Target, the DUF1799 domain-containing protein from Delftia (possibly one domain of it): MQRITAEDYELWPEHALAWNVYLGCGTQWVKTRGFGGPPVWEGLNYAGVEVVMRKYQVPAELESEVFAQLQVLEVETVNLLNR

Starting design, a 68-residue minibinder: MKVRELTPEELEELLEEARKSGYDLGIVRDEDGNPVAALIVEKNGDDPTVIALSFYDPARNLVQIAFN

Computed backbone of the complex, before any changes:
Amino acid sequence: MQRITAEDYELWPEHALAWNVYLGCGTQWVKTRGFGGPPVWEGLNYAGVEVVMRKYQVPAELESEVFAQLQVLEVETVNLLNR
Amino acid sequence: MKVRELTPEELEELLEEARKSGYDLGIVRDEDGNPVAALIVEKNGDDPTVIALSFYDPARNLVQIAFN
């Protein structure tokens, strides 16, 4: 019964790809710094995102869906980190 | 990577517990208020660590949340 916990479920394929791409883009975040303030998070470098999507071999038929999911996460990450 | 399946209501409870524990939360909602995506983040100065991400499946009315 312990196998029925959350750890026993597989991610849906498009979510697994979006997860991997999002986590793999750690170095692709764009930040700007003004006078004396904290960095302002701007978003992801999309050229870098394309490289990460190729690394994870995102199928062509899923590219738009994975990218759309990534953009949802991108916007929310920016909102969260700039608060 | 550990994955849980939750109802949207169960996700809301998990997020509230995470908020009480001091995590930062991001929640994306649709027009009906359903949590289509969520983030749980631990902020350590300028170096945030993503603890969990979730996505909503409206066809199943279930959320998958995966822990990093």
């Amino acid at each position: 019964m312990q196998r029925i916990t959350a750890e026993d479920y597989e991610l849906w394929p498009e979510h697994a790809l979006a997860w991997n791409v999002y986590l793999g883009c750690g170095t692709q975040w764009v930040k700007t710094r003004g006078f004396g303030g904290p960095p302002v998070w701007e978003g992801l470098n999309y050229a870098g995102v394309e490289v990460v999507m190729r690394k994870y071999q995102v199928p062509a038929e899923l590219e738009s869906e994975v990218f759309a999911q990534l953009q949802v996460l991108e916007v929310e990450t920016v909102n969260l980190l700039n608060r | 990577m550990k994955v849980r399946e939750l109802t949207p209501e169960e996700l809301e409870e998990l997020l509230e517990e995470a908020r009480k524990s001091g995590y930062d939360l991001g929640i994306v909602r649709d027009e009906d208020g359903n949590p289509v995506a969520a983030l749980i983040v631990e902020k350590n100065g300028d170096d945030p660590t993503v603890i969990a991400l979730s996505f909503y499946d409206p066809a199943r009315n279930l959320v998958q949340i995966a822990f990093n």

The site on the target is mostly helical. One stretch supplies His15, Ala16, Ala18, Trp19, Tyr22 and Leu23, and another supplies Gln69, Val72, Leu73, Glu76, Thr77, Leu80 and Leu81. Around them lie Trp41 on a strand and loop residues including Trp12, Arg33, Pro39 and Arg83. All structures and binding outcomes here come from a model, and none has been measured. Mutations always refer to the binder, and each candidate is built on the best design so far and compared with it.

## Candidate 1: V3I

V3I adds a methyl group to Val3, in the binder's first strand. The model cannot place the starting design on the target with confidence, so the valine has no known partners. In our computational screen, the mutation is predicted to leave binding about the same. The placement remains uncertain with Ile3, and the starting design is kept.

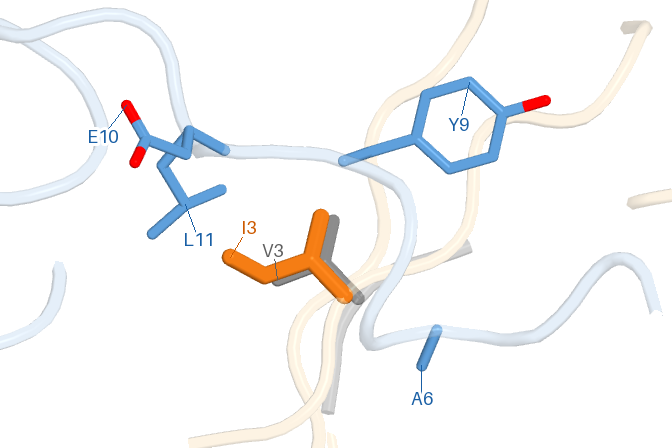
V3I near target Ala6, Tyr9, Glu10 and Leu11, with the old side chain in gray, the new one in orange and target residues in blue. Dashes in these pictures mark polar contacts in a single prediction; the text counts only contacts that most of the models share.

## Candidate 2: E5W/Q64M

E5W/Q64M puts hydrophobic side chains in place of Glu5 in the first strand and Gln64 in the fifth, neither of which has reliable contacts. Applied to this binder, the pair yields a looser predicted binder and is dropped. The complex is still poorly defined, and neither mutation can be singled out as the cause.

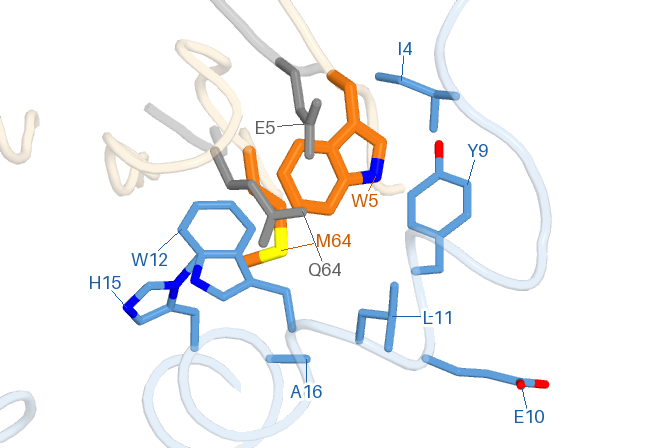
E5W/Q64M with target Ile4, Tyr9, Leu11, Trp12 and His15.

## Candidate 3: L39N/Q64Y

L39N/Q64Y makes Leu39 in the third strand polar and Gln64 aromatic. The partners of both original residues are unknown at this stage. Under these mutations, predicted affinity for the target goes down, and they are not kept. No dependable binding mode emerges to show which matters more.

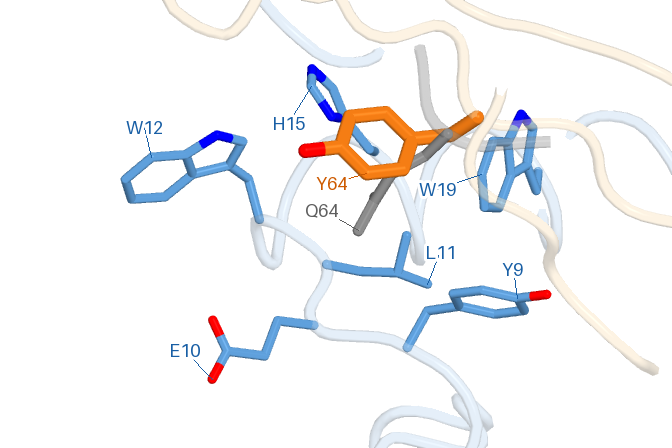
Q64Y, from L39N/Q64Y, with target Leu11, Trp12, His15 and Trp19.

## Candidate 4: V3L

V3L lengthens Val3, whose contacts are unresolved, and moves its branch point away from the backbone. The screen predicts weaker binding, so valine stays. There is no trustworthy interface to explain this. Strands generally favor β-branched residues such as valine and isoleucine, which might be why Ile3 is tolerated and Leu3 less so.

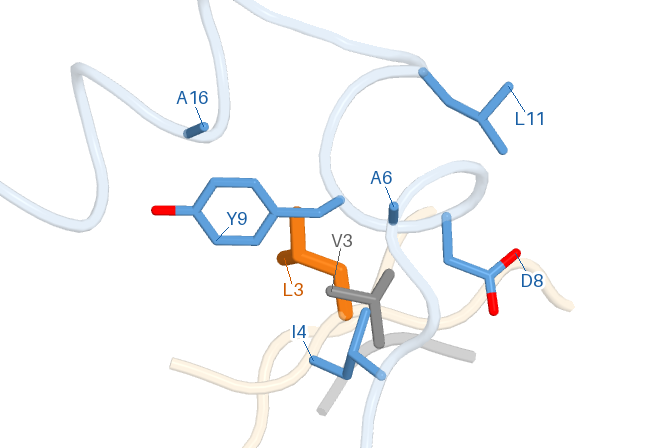
V3L with target Ile4, Ala6, Tyr9 and Leu11.

## Candidate 5: R60K

R60K exchanges one positive side chain for another in a binder loop, where Arg60 has no established partner. The result is a binder predicted to be roughly equivalent to the starting design. Lys60 makes no lasting contact with the target, consistent with a neutral swap, and the mutation is not carried forward.

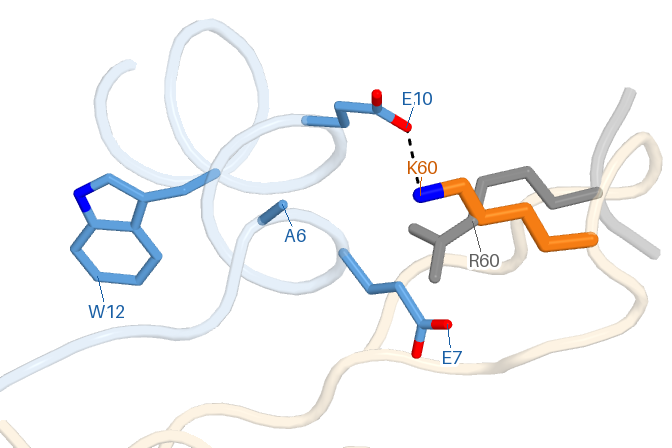
R60K with target Glu7, Glu10 and Trp12.

## Candidate 6: L39Q

L39Q replaces Leu39, still without assignable contacts, with a polar amide. Under L39Q, computed affinity goes down, and leucine is retained. The placement is again uncertain. Both asparagine and glutamine here have now appeared in candidates that fare worse, which suggests that the position needs a nonpolar side chain.

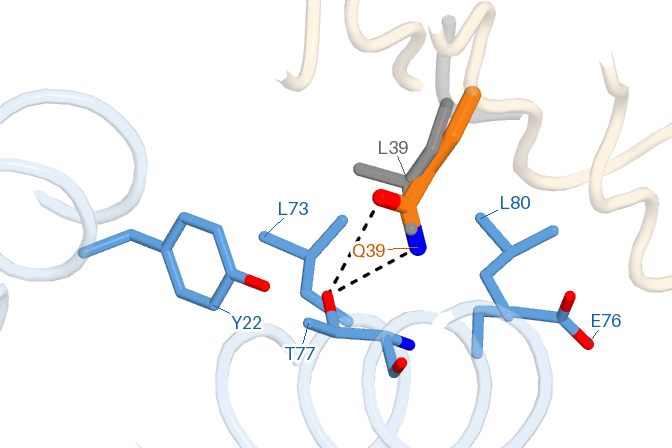
L39Q with target Tyr22, Leu73, Glu76, Thr77 and Leu80.

## Candidate 7: L25V

L25V shortens Leu25 in the second strand, whose position against the target is likewise undefined. In our computational screen, it is predicted to strengthen binding greatly, and this becomes the best design so far.

The binder now has a defined position on the target, yet Val25 only grazes target Leu80 and Arg83. Such light contact does not explain so large a gain. Valine may steady the strand, or its smaller size may let the rest of the sheet settle against the target.

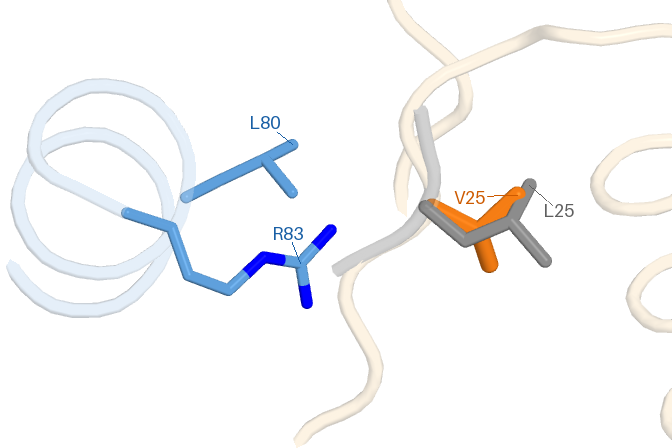
L25V with target Leu80 and Arg83.

## Candidate 8: Q64V

Q64V is made on the L25V design, in which Gln64 lies against target Leu11 and Trp12 and forms a hydrogen bond with His15. The mutation yields a far looser predicted binder and is discarded.

Val64 keeps no steady hold on the target. Binder Phe55 also loses target Ala18, although binder Leu53 picks up Leu73. Valine is shorter than glutamine and has no polar tip, so the likely cost is the loss of both the packing and the hydrogen bond.

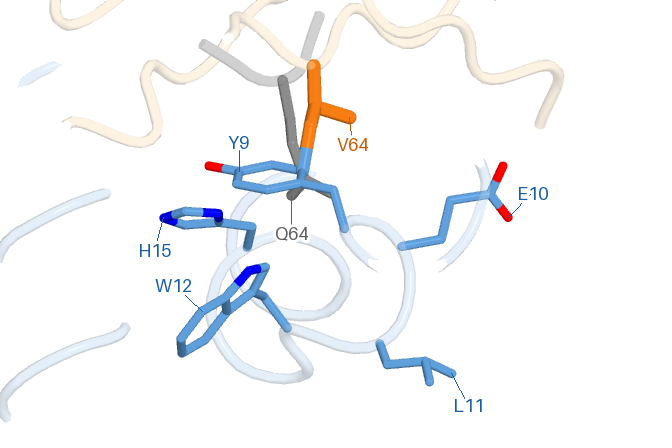
Q64V with target Leu11, Trp12 and His15.

## Candidate 9: D46E/A66T

D46E/A66T alters two separate parts of the interface. Asp46, in a binder loop, forms a salt bridge with target Arg33 and rests on Pro39, while Ala66, in the fifth strand, sits against target Leu11 and Trp19. Under the pair, modelled affinity falls sharply, and neither is kept.

Glu46 preserves the salt bridge but leaves Pro39, and Thr66 keeps Trp19 but leaves Leu11. Binder Met1, Val50 and Phe55 also lose target Leu11, Leu23 and Ala18, respectively. The longer acid may fit less snugly, or threonine's hydroxyl may suit its nonpolar surroundings poorly, but the two effects cannot be separated.

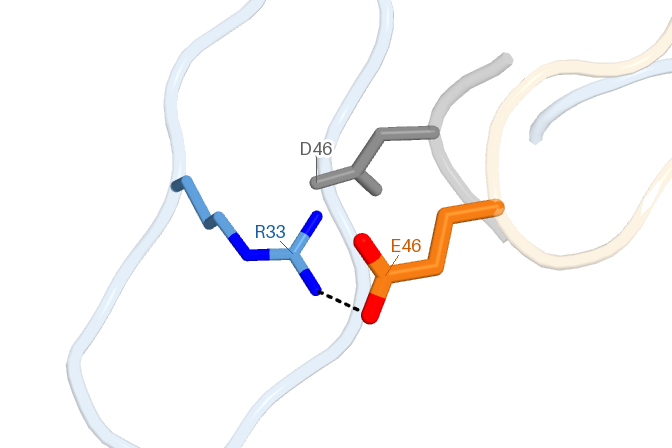
D46E, from D46E/A66T, with target Arg33 and the old binder laid onto the new pose.

## Candidate 10: Q64N

Q64N keeps the amide of Gln64, which bonds to target His15 and packs against Leu11 and Trp12, on a side chain one carbon shorter. The screen predicts much weaker binding, so Gln64 stays.

Asn64 only brushes Leu11 and Trp12, the hydrogen bond is gone, and binder Ala66 loses Leu11. The position seems to need both glutamine's reach and its amide. That also fits valine, methionine and tyrosine, although the last two were tried only alongside other mutations and without a reliable structure.

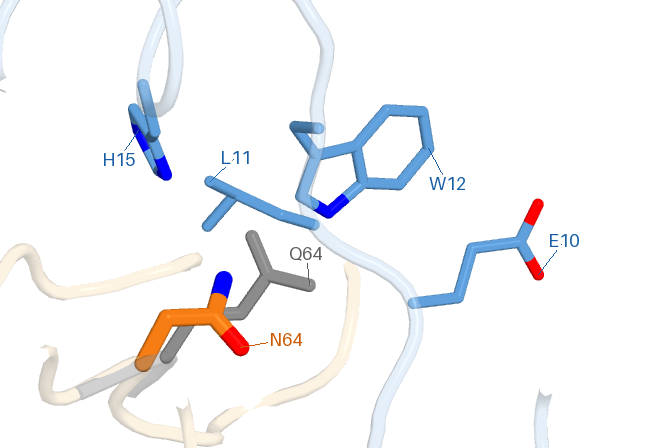
Q64N with target Leu11, Trp12 and His15.

## Candidate 11: K2R/L53A

K2R/L53A changes Lys2 in the first strand, which lightly touches target Glu7 and Asp8, and Leu53 in the fourth, which packs against target Trp19 and Tyr22. Applied to the L25V design, the pair yields a tighter predicted binder, and both mutations join the best design so far.

Arg2 has no persistent target contact, and Ala53 retains only Trp19. Elsewhere, binder Lys43 gains a hydrogen bond to the backbone of target Leu80, Val50 shifts from target Leu23 to Trp19, and Asn68 takes up Leu23. A smaller residue at 53 may let the sheet seat more closely, though neither mutation is tested alone.

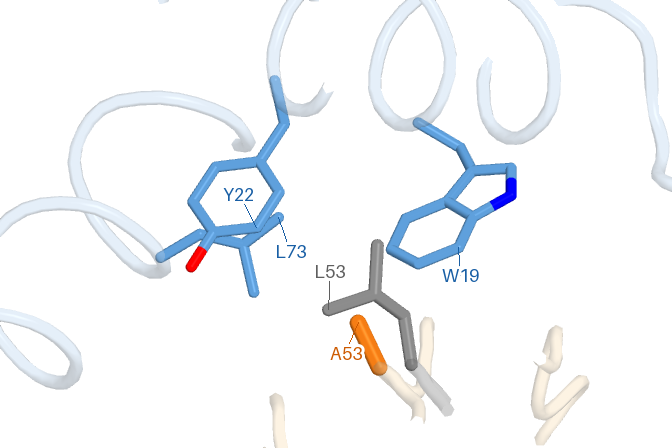
L53A, from K2R/L53A, with target Trp19, Tyr22 and Leu73.

## Candidate 12: A53F

A53F places an aromatic ring where Ala53 meets target Trp19. Under this mutation, predicted affinity drops steeply, and alanine is kept.

Phe53 touches both Trp19 and Leu73, and binder Phe55 gains target Gln69. However, binder Leu39 loses target Tyr22, and Lys43 loses its hydrogen bonds to the backbone of target Leu80 and Arg83. The ring probably acts as a wedge, adding local contact while displacing other parts of the interface.

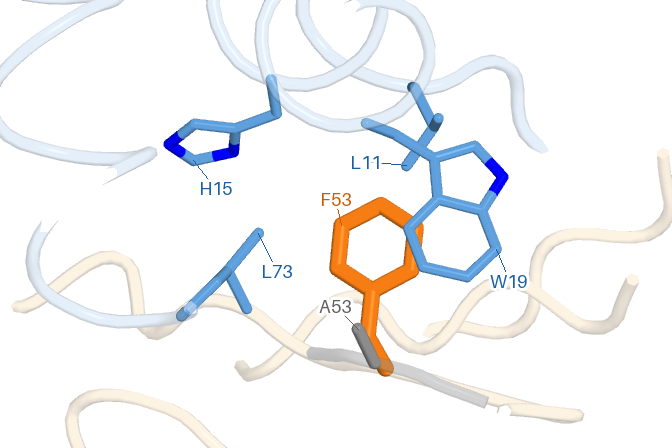
A53F with target Leu11, His15, Trp19 and Leu73.

## Candidate 13: A66F

A66F puts the same ring in place of Ala66, which contacts target Leu11 and Trp19. In our computational screen, it is predicted to strengthen binding by a large margin, and it is added to the best design so far.

Phe66 lies against target His15, Ala16 and Trp19. Binder Ala53 gains target Leu73 and Phe55 gains Gln69, while Met1 and Val3 let go of target Leu11 and Val3 also leaves Tyr9. Unlike position 53, this position appears to have room for a ring, which can cover helix surface that neither alanine nor threonine reaches.

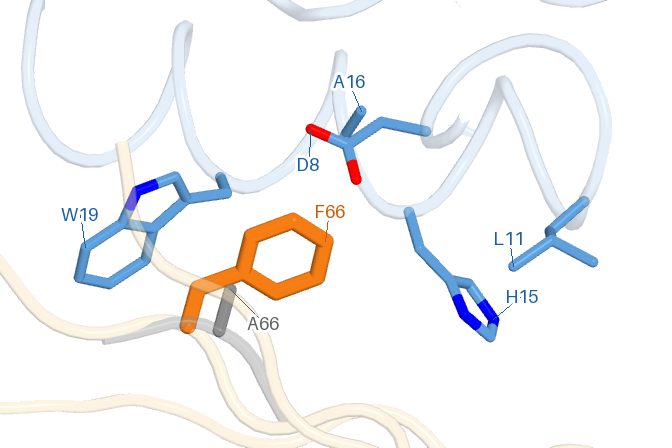
A66F with target Leu11, His15, Ala16 and Trp19.

## Candidate 14: G26S/A53V

G26S/A53V enlarges two small residues. Gly26, in the second strand, skims target Glu76 and Leu80, and Ala53 now packs against target Trp19 and Leu73. Together the mutations yield a looser predicted binder, and they are set aside.

Ser26 forms a hydrogen bond with Glu76 and packs against it and Leu80, while Val53 adds Tyr22 to its partners. Meanwhile, binder Leu39 loses target Leu73 and Val50 loses Trp19. Crowding at 53 would agree with the leucine and phenylalanine results, but serine could equally be responsible.

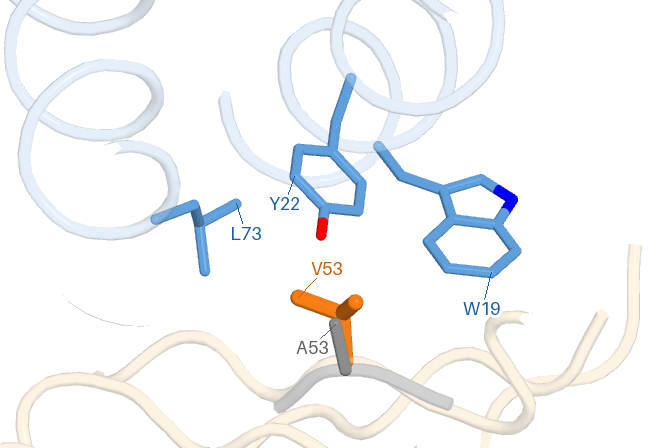
A53V, from G26S/A53V, with target Trp19, Tyr22 and Leu73.

## Candidate 15: N34E/N61D

N34E/N61D introduces acids at Asn34, in a loop, and Asn61, in the fifth strand. Neither asparagine has a regular partner on the target. Under the pair, computed affinity holds about steady, and the best design so far is unchanged.

Both acids also stay clear of the target, which probably explains the neutral result. A backbone hydrogen bond appears between binder Ile27 and target Glu76 without an evident benefit.

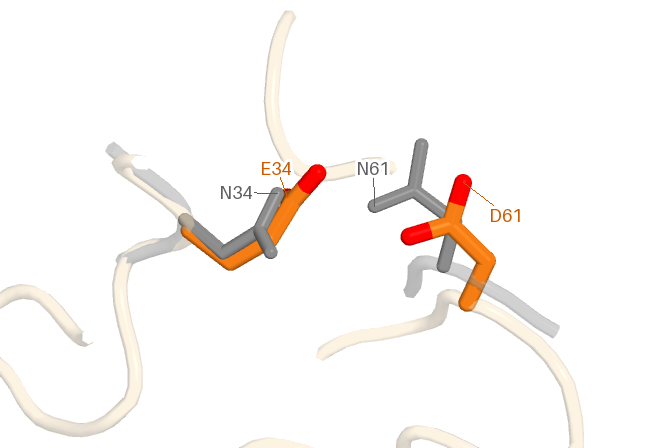
N34E/N61D, with no target residue close enough to be drawn.

## Candidate 16: L39F

L39F enlarges Leu39, which nestles among target Tyr22, Leu73, Glu76, Thr77 and Leu80. The screen predicts far weaker binding, and the mutation is not adopted.

The model can no longer place the binder with confidence, so Phe39 has no contacts to interpret. Taken with the asparagine and glutamine results, this suggests a snug nonpolar pocket that suits leucine and cannot accommodate a rigid ring.

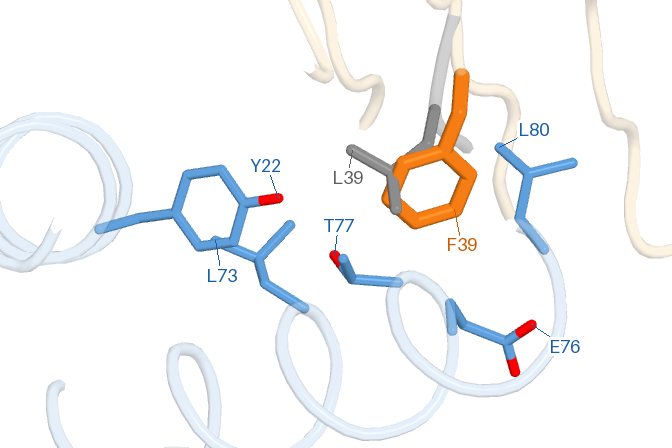
L39F with target Tyr22, Leu73, Glu76, Thr77 and Leu80.

## The final design and what the target wants

The best design overall is candidate 13, which carries K2R/L25V/L53A/A66F. It has a confidently modelled interface and is predicted to bind far better than the starting design.

Final sequence: MRVRELTPEELEELLEEARKSGYDVGIVRDEDGNPVAALIVEKNGDDPTVIAASFYDPARNLVQIFFN

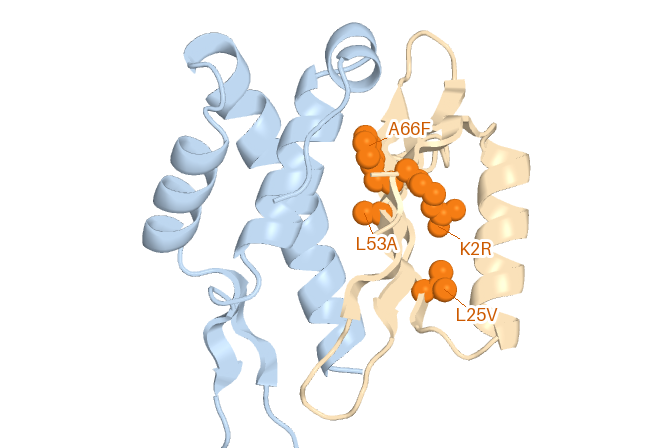
The whole final complex, with the target in pale blue, the binder in pale orange and side chains that differ from the start as orange spheres.

The predictions favor a binder sheet laid across the target's helices, with nonpolar side chains gathered around target Trp19. Binder Met1, Val50, Ala53, Phe55, Phe66 and Asn68 all touch that tryptophan. Position 66 favors an aromatic ring, while 53 does best as alanine. Leu39 fits between target Tyr22 and the helix bearing Leu73 and Leu80, with binder Val28 against Val72 and Glu76. Valine is strongly preferred to leucine at 25, despite little direct contact.

Polar residues hold the edges. Position 64 favors glutamine, long enough to lie on target Trp12 and bond to His15. Binder Asp46 pairs with target Arg33, Lys43 bonds to the backbone of Leu80 and Arg83, and nearby Pro48 packs against Trp41 and Leu81, although none of these three is varied alone.

The predictions argue against bulk at 53, polar or aromatic residues at 39, and shorter side chains at 64. The swaps at 34, 60 and 61, which make no steady target contact, offer nothing. A mutation's new contacts are best weighed against those it displaces, since this target appears to reward the fit of the whole sheet over contact at any one position.